Researcher: How can a binder cover a greasy patch between two helices while also satisfying the charged and polar groups around it? That is the problem at this site on a DUF982 domain-containing protein from the Rhizobium/Agrobacterium group.

The target is: MRNLDEPALPPHIRRDWDKMHRMKTFLEKTFGPTELAIVETALGEWIDEANVERQSPEAELAAAIVINLFREGNDTVPAMRKAISAHRGLNDLRHP

The starting minibinder is: MSESELKFEQKKMEKMSEKEKNILKNGSPKEIEKLLKSRSGGNKEILSSLKAMYEIYKEADPEKREDAFEFLVDILEDLPKQ

Co-folded model of the target and the binder:
Amino acid sequence: MRNLDEPALPPHIRRDWDKMHRMKTFLEKTFGPTELAIVETALGEWIDEANVERQSPEAELAAAIVINLFREGNDTVPAMRKAISAHRGLNDLRHP
Amino acid sequence: MSESELKFEQKKMEKMSEKEKNILKNGSPKEIEKLLKSRSGGNKEILSSLKAMYEIYKEADPEKREDAFEFLVDILEDLPKQ
Repeated sequence: MRNLDEPALPPHIRRDWDKMHRMKTFLEKTFGPTELAIVETALGEWIDEANVERQSPEAELAAAIVINLFREGNDTVPAMRKAISAHRGLNDLRHP
Repeated sequence: MSESELKFEQKKMEKMSEKEKNILKNGSPKEIEKLLKSRSGGNKEILSSLKAMYEIYKEADPEKREDAFEFLVDILEDLPKQ
């Protein structure tokens, strides 16, 4: 999204950008390629449907919820979609 | 007061203190539970996810632990008010 030889952005914009990078780094360090693909697909679908920004607090919390759902045993995209649709915390985030 | 000052003040009020960060690093199970429950606003589904993130942090290899800690702190600071 940004041109990224990165300039001195305003502090609050830089913090949001830095948080998105920390989330991405965490996911890539935590999951192998197969697990990462499942988590990122499910999270991306939710983000698109919810119409939130990837760097938003909502996307950040959604990532934590999706990770928890995966750890609970939802280890395929169809299983994750079902678990996401039923999750009250995620449903609450869709309507700020 | 401007919109900018109000937004900045809210973000400052949500920031984790050094005391709270120390609880994450060194706290008893009771202290951890209290902190996560407080930040979740009593939402059990959110609390479950915060506990999962805390476990990932505590189980992480040393090379991964700081990244897990920073992500956990980001989530806690950015939780919506209940």

Modeller: All structures and binding effects here are computed, not measured. The binder's fourth and fifth helices lie across the target's hydrophobic Met23, Phe26, Leu61, Ala64 and Ile67, which are bordered by Lys19, Arg22, Lys29, Glu60 and Asn68. Each candidate is made from, and compared with, the incumbent, the best design so far.

Researcher: What does D74R do in the fifth helix?

Modeller: Predicted affinity falls sharply. Binder Asp74 forms a salt bridge with target Arg22 and rests against Lys19, whereas the variant has no reliable binding mode. Arginine probably repels both positive neighbours.

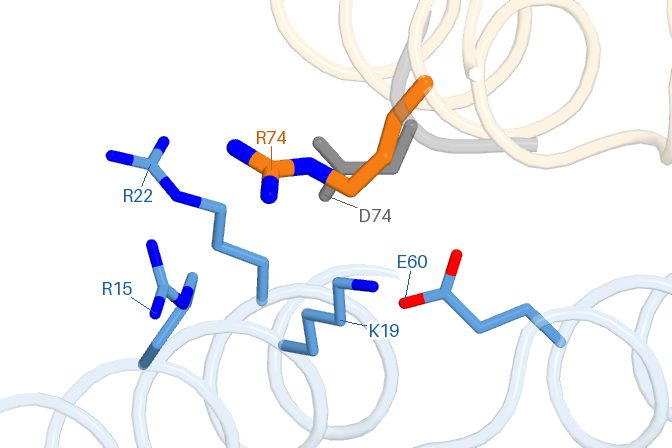
D74R, with the old side chain gray, the new one orange, and target Arg15, Lys19, Arg22 and Glu60 blue. Here and below, any dashes link polar atoms that lie close in one sampled model; only those that persist from model to model count as bonds in the text.

Researcher: And S49T, I56S and E70F together?

Modeller: A large predicted loss. The original side chains meet target Ile65, Phe26 with Arg71, and Arg22, respectively, and the candidate cannot be placed with confidence. Losing hydrophobic cover over Phe26 is one plausible cause.

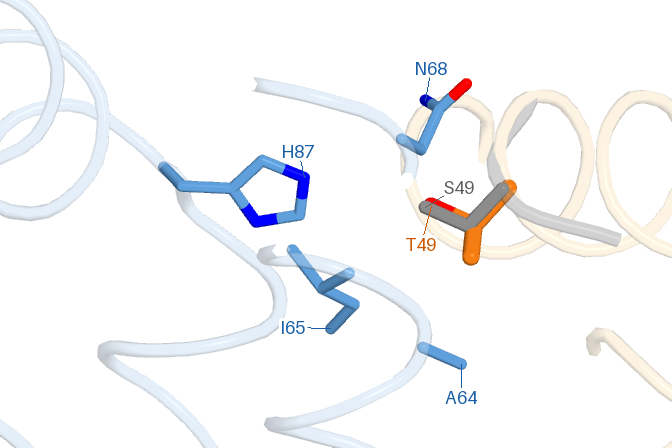
S49T beside target Ala64, Ile65, Asn68 and His87.

Researcher: How about E45Y, E63W and D74N?

Modeller: The predicted effect is negative. Binder Tyr45 extends its contact from target His87 to Arg88 and Gly89, and position 63 still only grazes Lys29. But binder Asn74 lacks the salt bridge to target Arg22, and Glu70 loses its contact there too, which may outweigh the added packing.

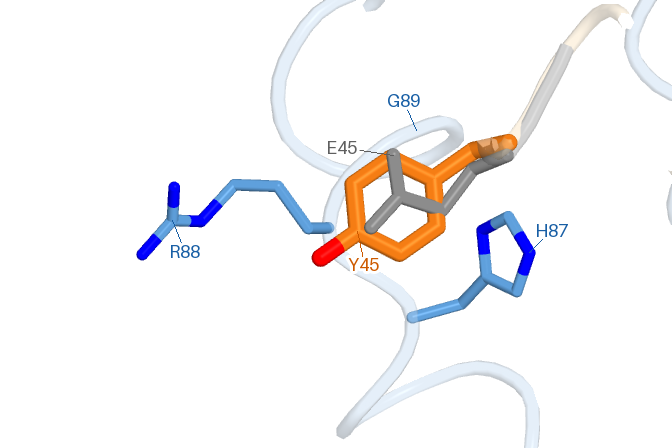
E45Y with target His87, Arg88 and Gly89.

Researcher: What about I56D, in the fourth helix?

Modeller: It is expected to reduce affinity greatly. Binder Ile56 lies against target Phe26 and Arg71, and no convincing complex forms with aspartate. Burying a charge beside an aromatic ring likely costs more than the arginine could repay.

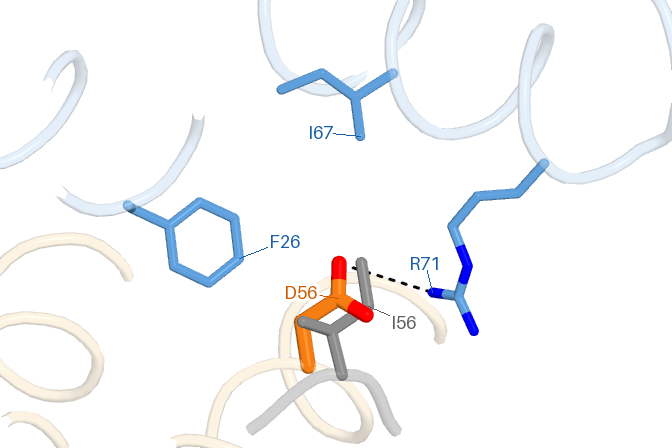
I56D near target Phe26, Ile67 and Arg71.

Researcher: And next door, E55Y?

Modeller: Predicted affinity falls. Binder Glu55 only brushes target Arg71, and tyrosine makes no lasting contact. The contacts explain little, though a longer-range charge attraction may be lost.

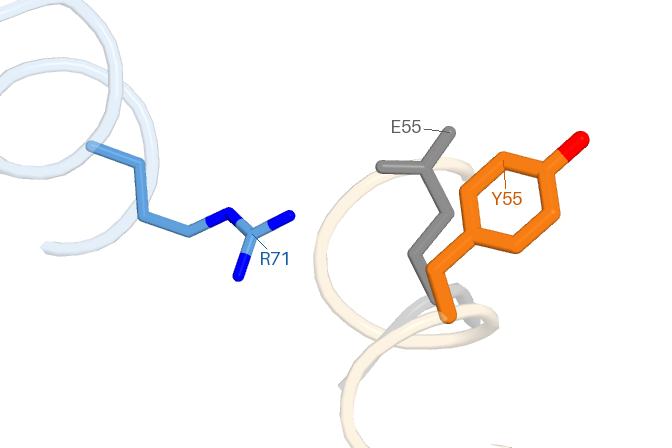
E55Y and target Arg71.

Researcher: What happens with A52R, E63Q and E77D?

Modeller: The predicted effect is strongly negative, with no dependable pose. Binder Ala52 sits against target Asn68, while Glu63 and Glu77 make little or no contact. Crowding by the long arginine is a reasonable suspect, but it is not isolated.

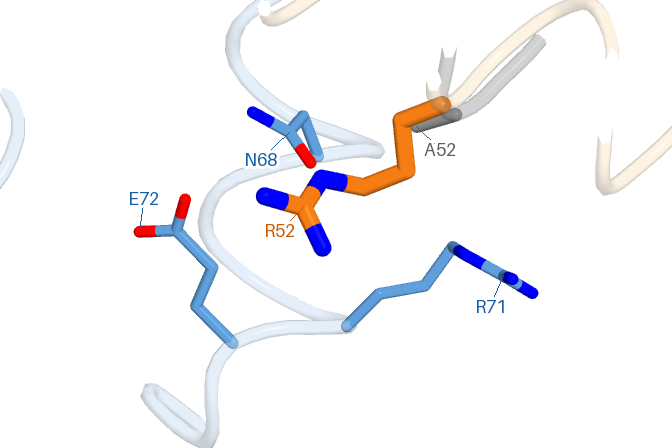
A52R laid onto the incumbent's pose, with target Asn68, Arg71 and Glu72.

Researcher: And K11W, E45S and F71V?

Modeller: Predicted affinity falls steeply, and the binder's placement becomes uncertain. Its Lys11 has no stable contact, Glu45 meets target His87, and Phe71 nestles against target Met23 and Phe26. Valine may leave that hydrophobic space underfilled.

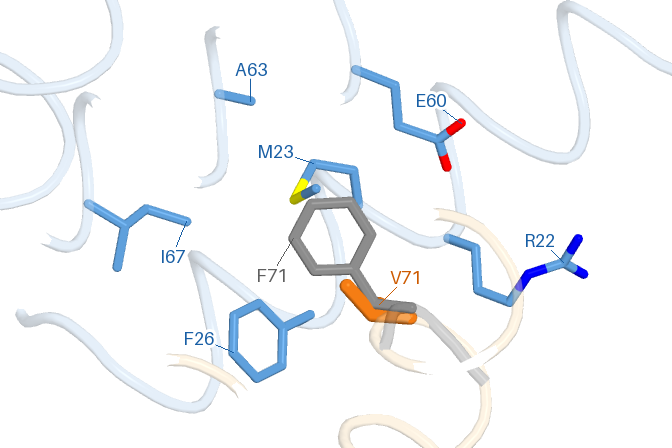
F71V among target Met23, Phe26, Ala63 and Ile67.

Researcher: What does F71M do alone?

Modeller: It gives a predicted loss. Methionine still reaches target Met23 and Phe26, so the partners alone do not explain it. A flexible chain presumably fits less snugly than a flat ring.

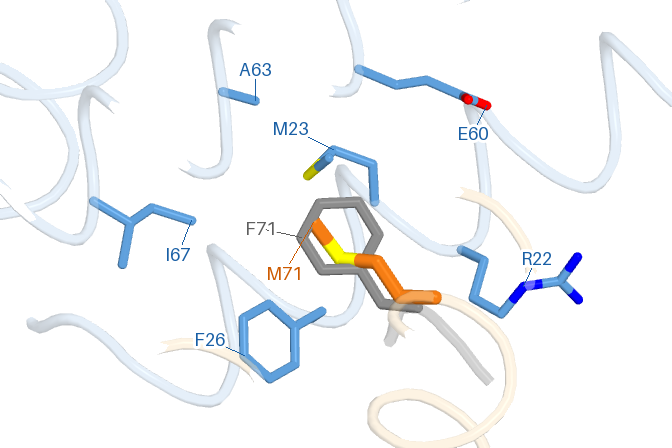
F71M among target Met23, Phe26, Ala63 and Ile67.

Researcher: And F71W?

Modeller: A large predicted loss. No credible arrangement replaces phenylalanine's packing against target Met23 and Phe26. Tryptophan is probably too bulky, suggesting that shape matters here as well as hydrophobicity.

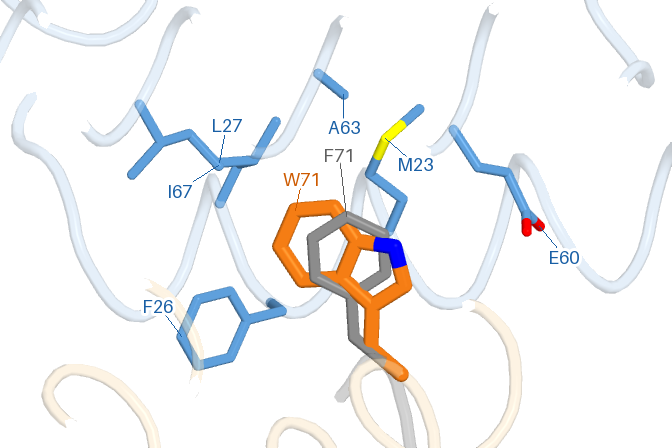
F71W with target Met23, Phe26, Leu27 and Ile67.

Researcher: What about D67N, in the fifth helix?

Modeller: Predicted affinity rises, and this candidate becomes the incumbent. Binder Asp67 forms a salt bridge with target Lys29. Asparagine instead hydrogen-bonds to the backbone of target Arg22 and Phe26 and rests on Thr25, while binder Ile56 gains contact with Thr30. An amide can donate hydrogen bonds where a carboxylate cannot, and these may be worth more than an exposed charge pair.

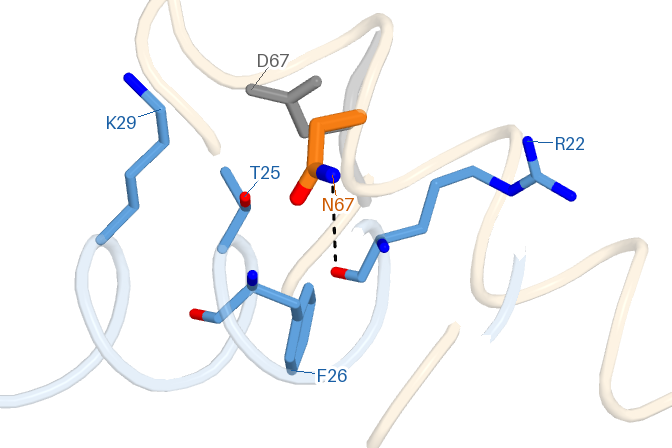
D67N with target Arg22, Thr25, Phe26 and Lys29.

Researcher: How do I56L, N67D and F71M fare?

Modeller: They are expected to reduce affinity severely, and no trustworthy pose emerges. Reverting binder Asn67 removes its backbone-bonding amide, and F71M is unfavorable alone in the starting design. Leucine's own effect beside target Phe26, Thr30 and Arg71 cannot be separated.

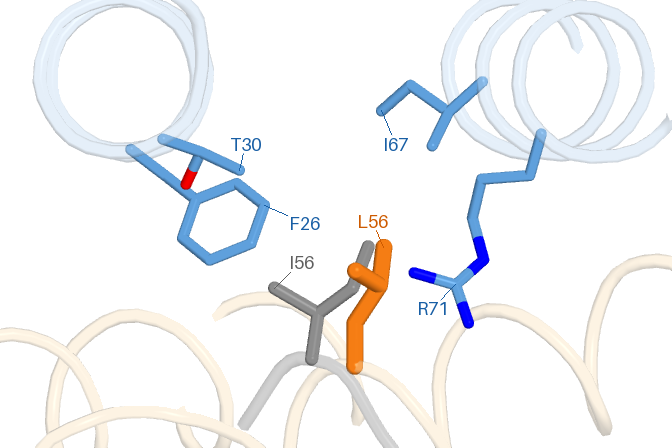
I56L beside target Phe26, Thr30, Ile67 and Arg71.

Researcher: And K11L, I56A and I75Q?

Modeller: Predicted affinity falls a long way, leaving no well-defined complex. Binder position 11 has no steady contact to lose. Alanine would cover less of target Phe26, and glutamine puts a polar group where binder Ile75 skims Glu60 and Ala64. Either could contribute.

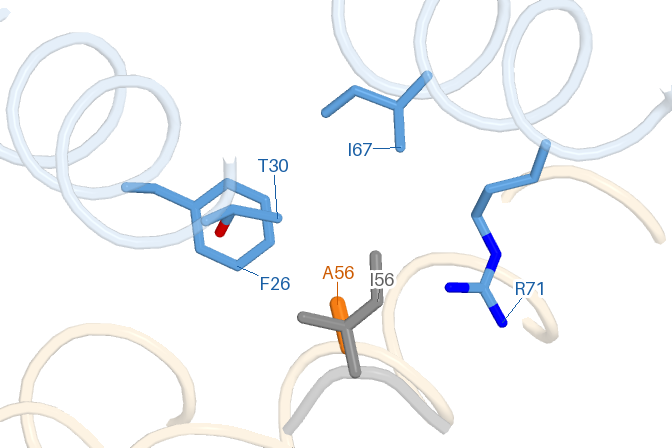
I56A laid onto the incumbent's pose, with target Phe26, Thr30, Ile67 and Arg71.

Researcher: What of K15R, E63D and D78G?

Modeller: A predicted loss. Glycine gives up binder Asp78's salt bridge to target Lys19 and most of its contact with Pro57, while the new loop arginine approaches the target's like-charged Arg15. Both changes plausibly hurt. Binder position 63 stays marginal, Phe71 picks up target Glu60, and Ile56 loses Thr30.

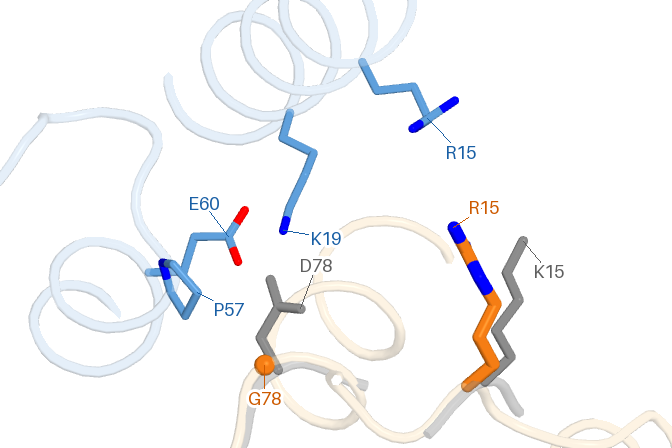
D78G and K15R with target Arg15, Lys19, Pro57 and Glu60.

Researcher: And A52S, M53I and I75L?

Modeller: The predicted effect is positive, and all three join D67N in the new incumbent. Binder Ser52 adds a hydrogen bond to target Asn68, and Ile53 keeps methionine's contacts with Phe26, Ala64 and Ile67. Binder Leu75 settles against Glu60, Leu61 and Ala64, a surface isoleucine hardly reaches. The added bond and closer packing may both help, though neither is isolated.

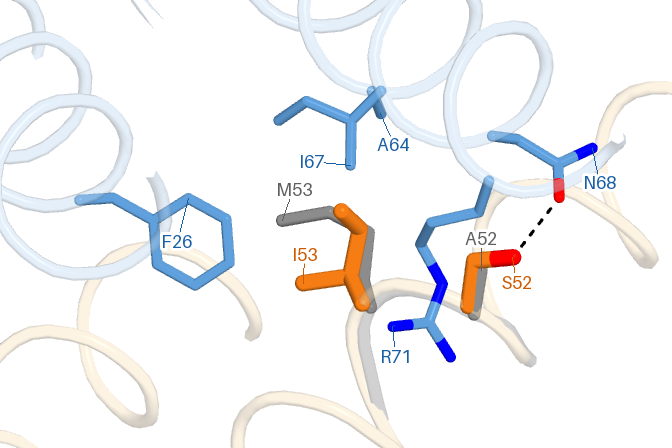
M53I and A52S with target Phe26, Ala64, Ile67 and Asn68.

Researcher: What do F8L, K15H and S48K do?

Modeller: Predicted affinity is essentially unchanged, so the incumbent stays. Binder positions 8 and 15 make no persistent contact before or after. Position 48 trades a hydrogen bond with target Asn68 for a salt bridge with Glu72.

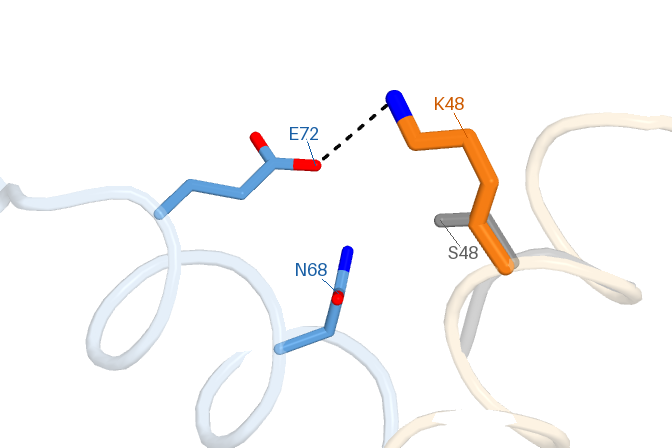
S48K with target Asn68 and Glu72.

Researcher: How about S52M, I53H and D78E?

Modeller: A large predicted loss, without a reliable pose. Methionine removes the hydroxyl that bonds to target Asn68, histidine brings polarity to the Phe26 patch, and glutamate lengthens the acid paired with Lys19. Their separate shares are unknown.

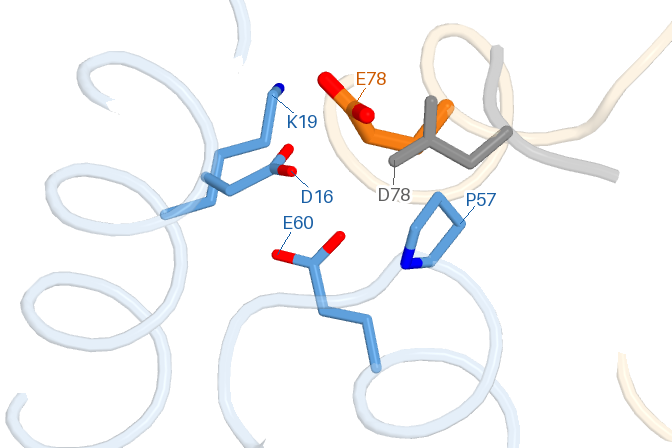
D78E near target Asp16, Lys19, Pro57 and Glu60.

Researcher: And E5F, N67D and L75I?

Modeller: These mutations are expected to reduce affinity. Binder Asp67 regains the salt bridge to target Lys29 but loses the backbone bond to Arg22, Ile75 retains only Glu60, and position 5 still has no steady partner. The pose shifts, bringing binder Phe8 to target Glu58 and binder Asp78 to target Arg15, apparently without compensating.

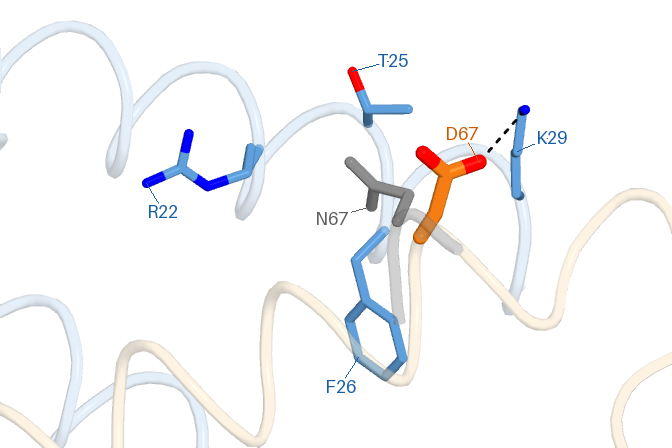
N67D with target Arg22, Thr25, Phe26 and Lys29.

Researcher: What happens with I53L, A68L and D78W?

Modeller: Predicted affinity falls sharply, and the candidate has no convincing placement. Binder Ile53 and Ala68 both touch target Phe26, where reshaping one and enlarging the other may cause crowding. Tryptophan also cannot keep the salt bridge to target Lys19.

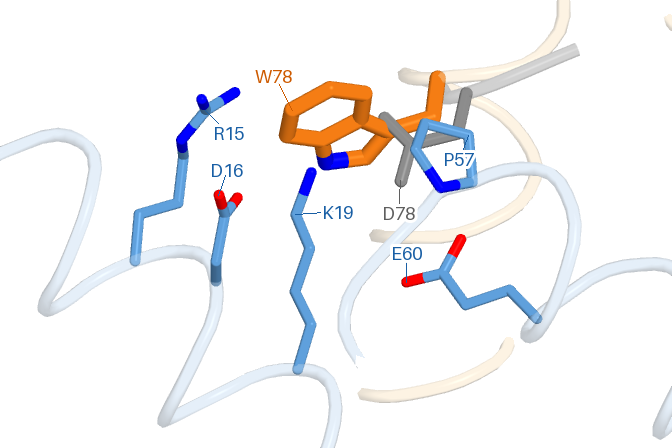
D78W laid onto the incumbent's pose, with target Arg15, Lys19, Pro57 and Glu60.

Researcher: And S48K by itself?

Modeller: The predicted effect is about neutral, and the mutation is not kept. The hydrogen bond to target Asn68 again gives way to a salt bridge with Glu72, seemingly an even exchange.

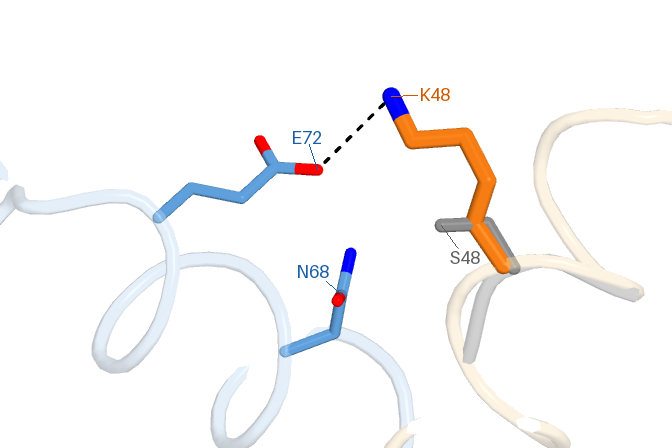
S48K alone, with target Asn68 and Glu72.

Researcher: Which design is best overall?

Modeller: The one carrying A52S, M53I, D67N and I75L, a large predicted gain over the start with a confidently modelled interface.

Its sequence is: MSESELKFEQKKMEKMSEKEKNILKNGSPKEIEKLLKSRSGGNKEILSSLKSIYEIYKEADPEKRENAFEFLVDLLEDLPKQ

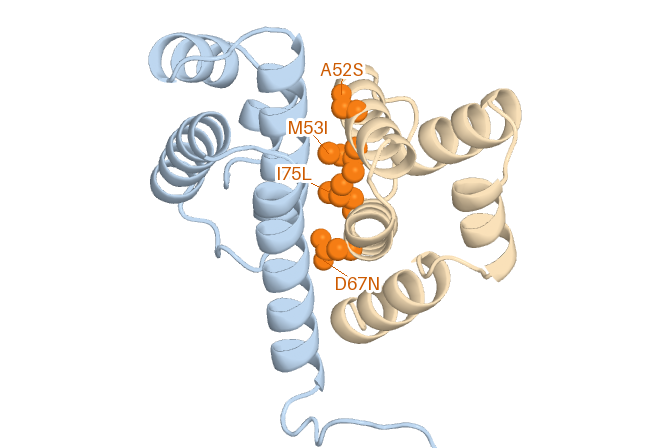
The whole final complex, with the target pale blue, the binder pale orange and the side chains that differ from the start as orange spheres.

Researcher: So what does this target want from a binder?

Modeller: The predictions favor a closely fitted hydrophobic core. Binder Ile53, Ile56, a small Ala68 and Phe71 surround target Phe26, with phenylalanine preferred at 71 over methionine or tryptophan. Binder Leu75 extends the core toward target Leu61 and Ala64.

Around it, they favor an amide at binder position 67 to bond with the target backbone, acids at 74 and 78 facing target Arg22 and Lys19, and a small hydroxyl side chain at 52 for Asn68. Binder Glu55, which pairs with target Arg71 in the final model, is worth keeping, while position 48 accepts serine or lysine. The preferences at 52, 53, 68, 75 and 78 are less certain, since they rest on combined mutations.

They argue against positive charge at binder position 74 and an acid at 56. More tentatively, they also disfavor shrinking 56, putting polar side chains at 53 or 75, and adding bulk at 52 or 68.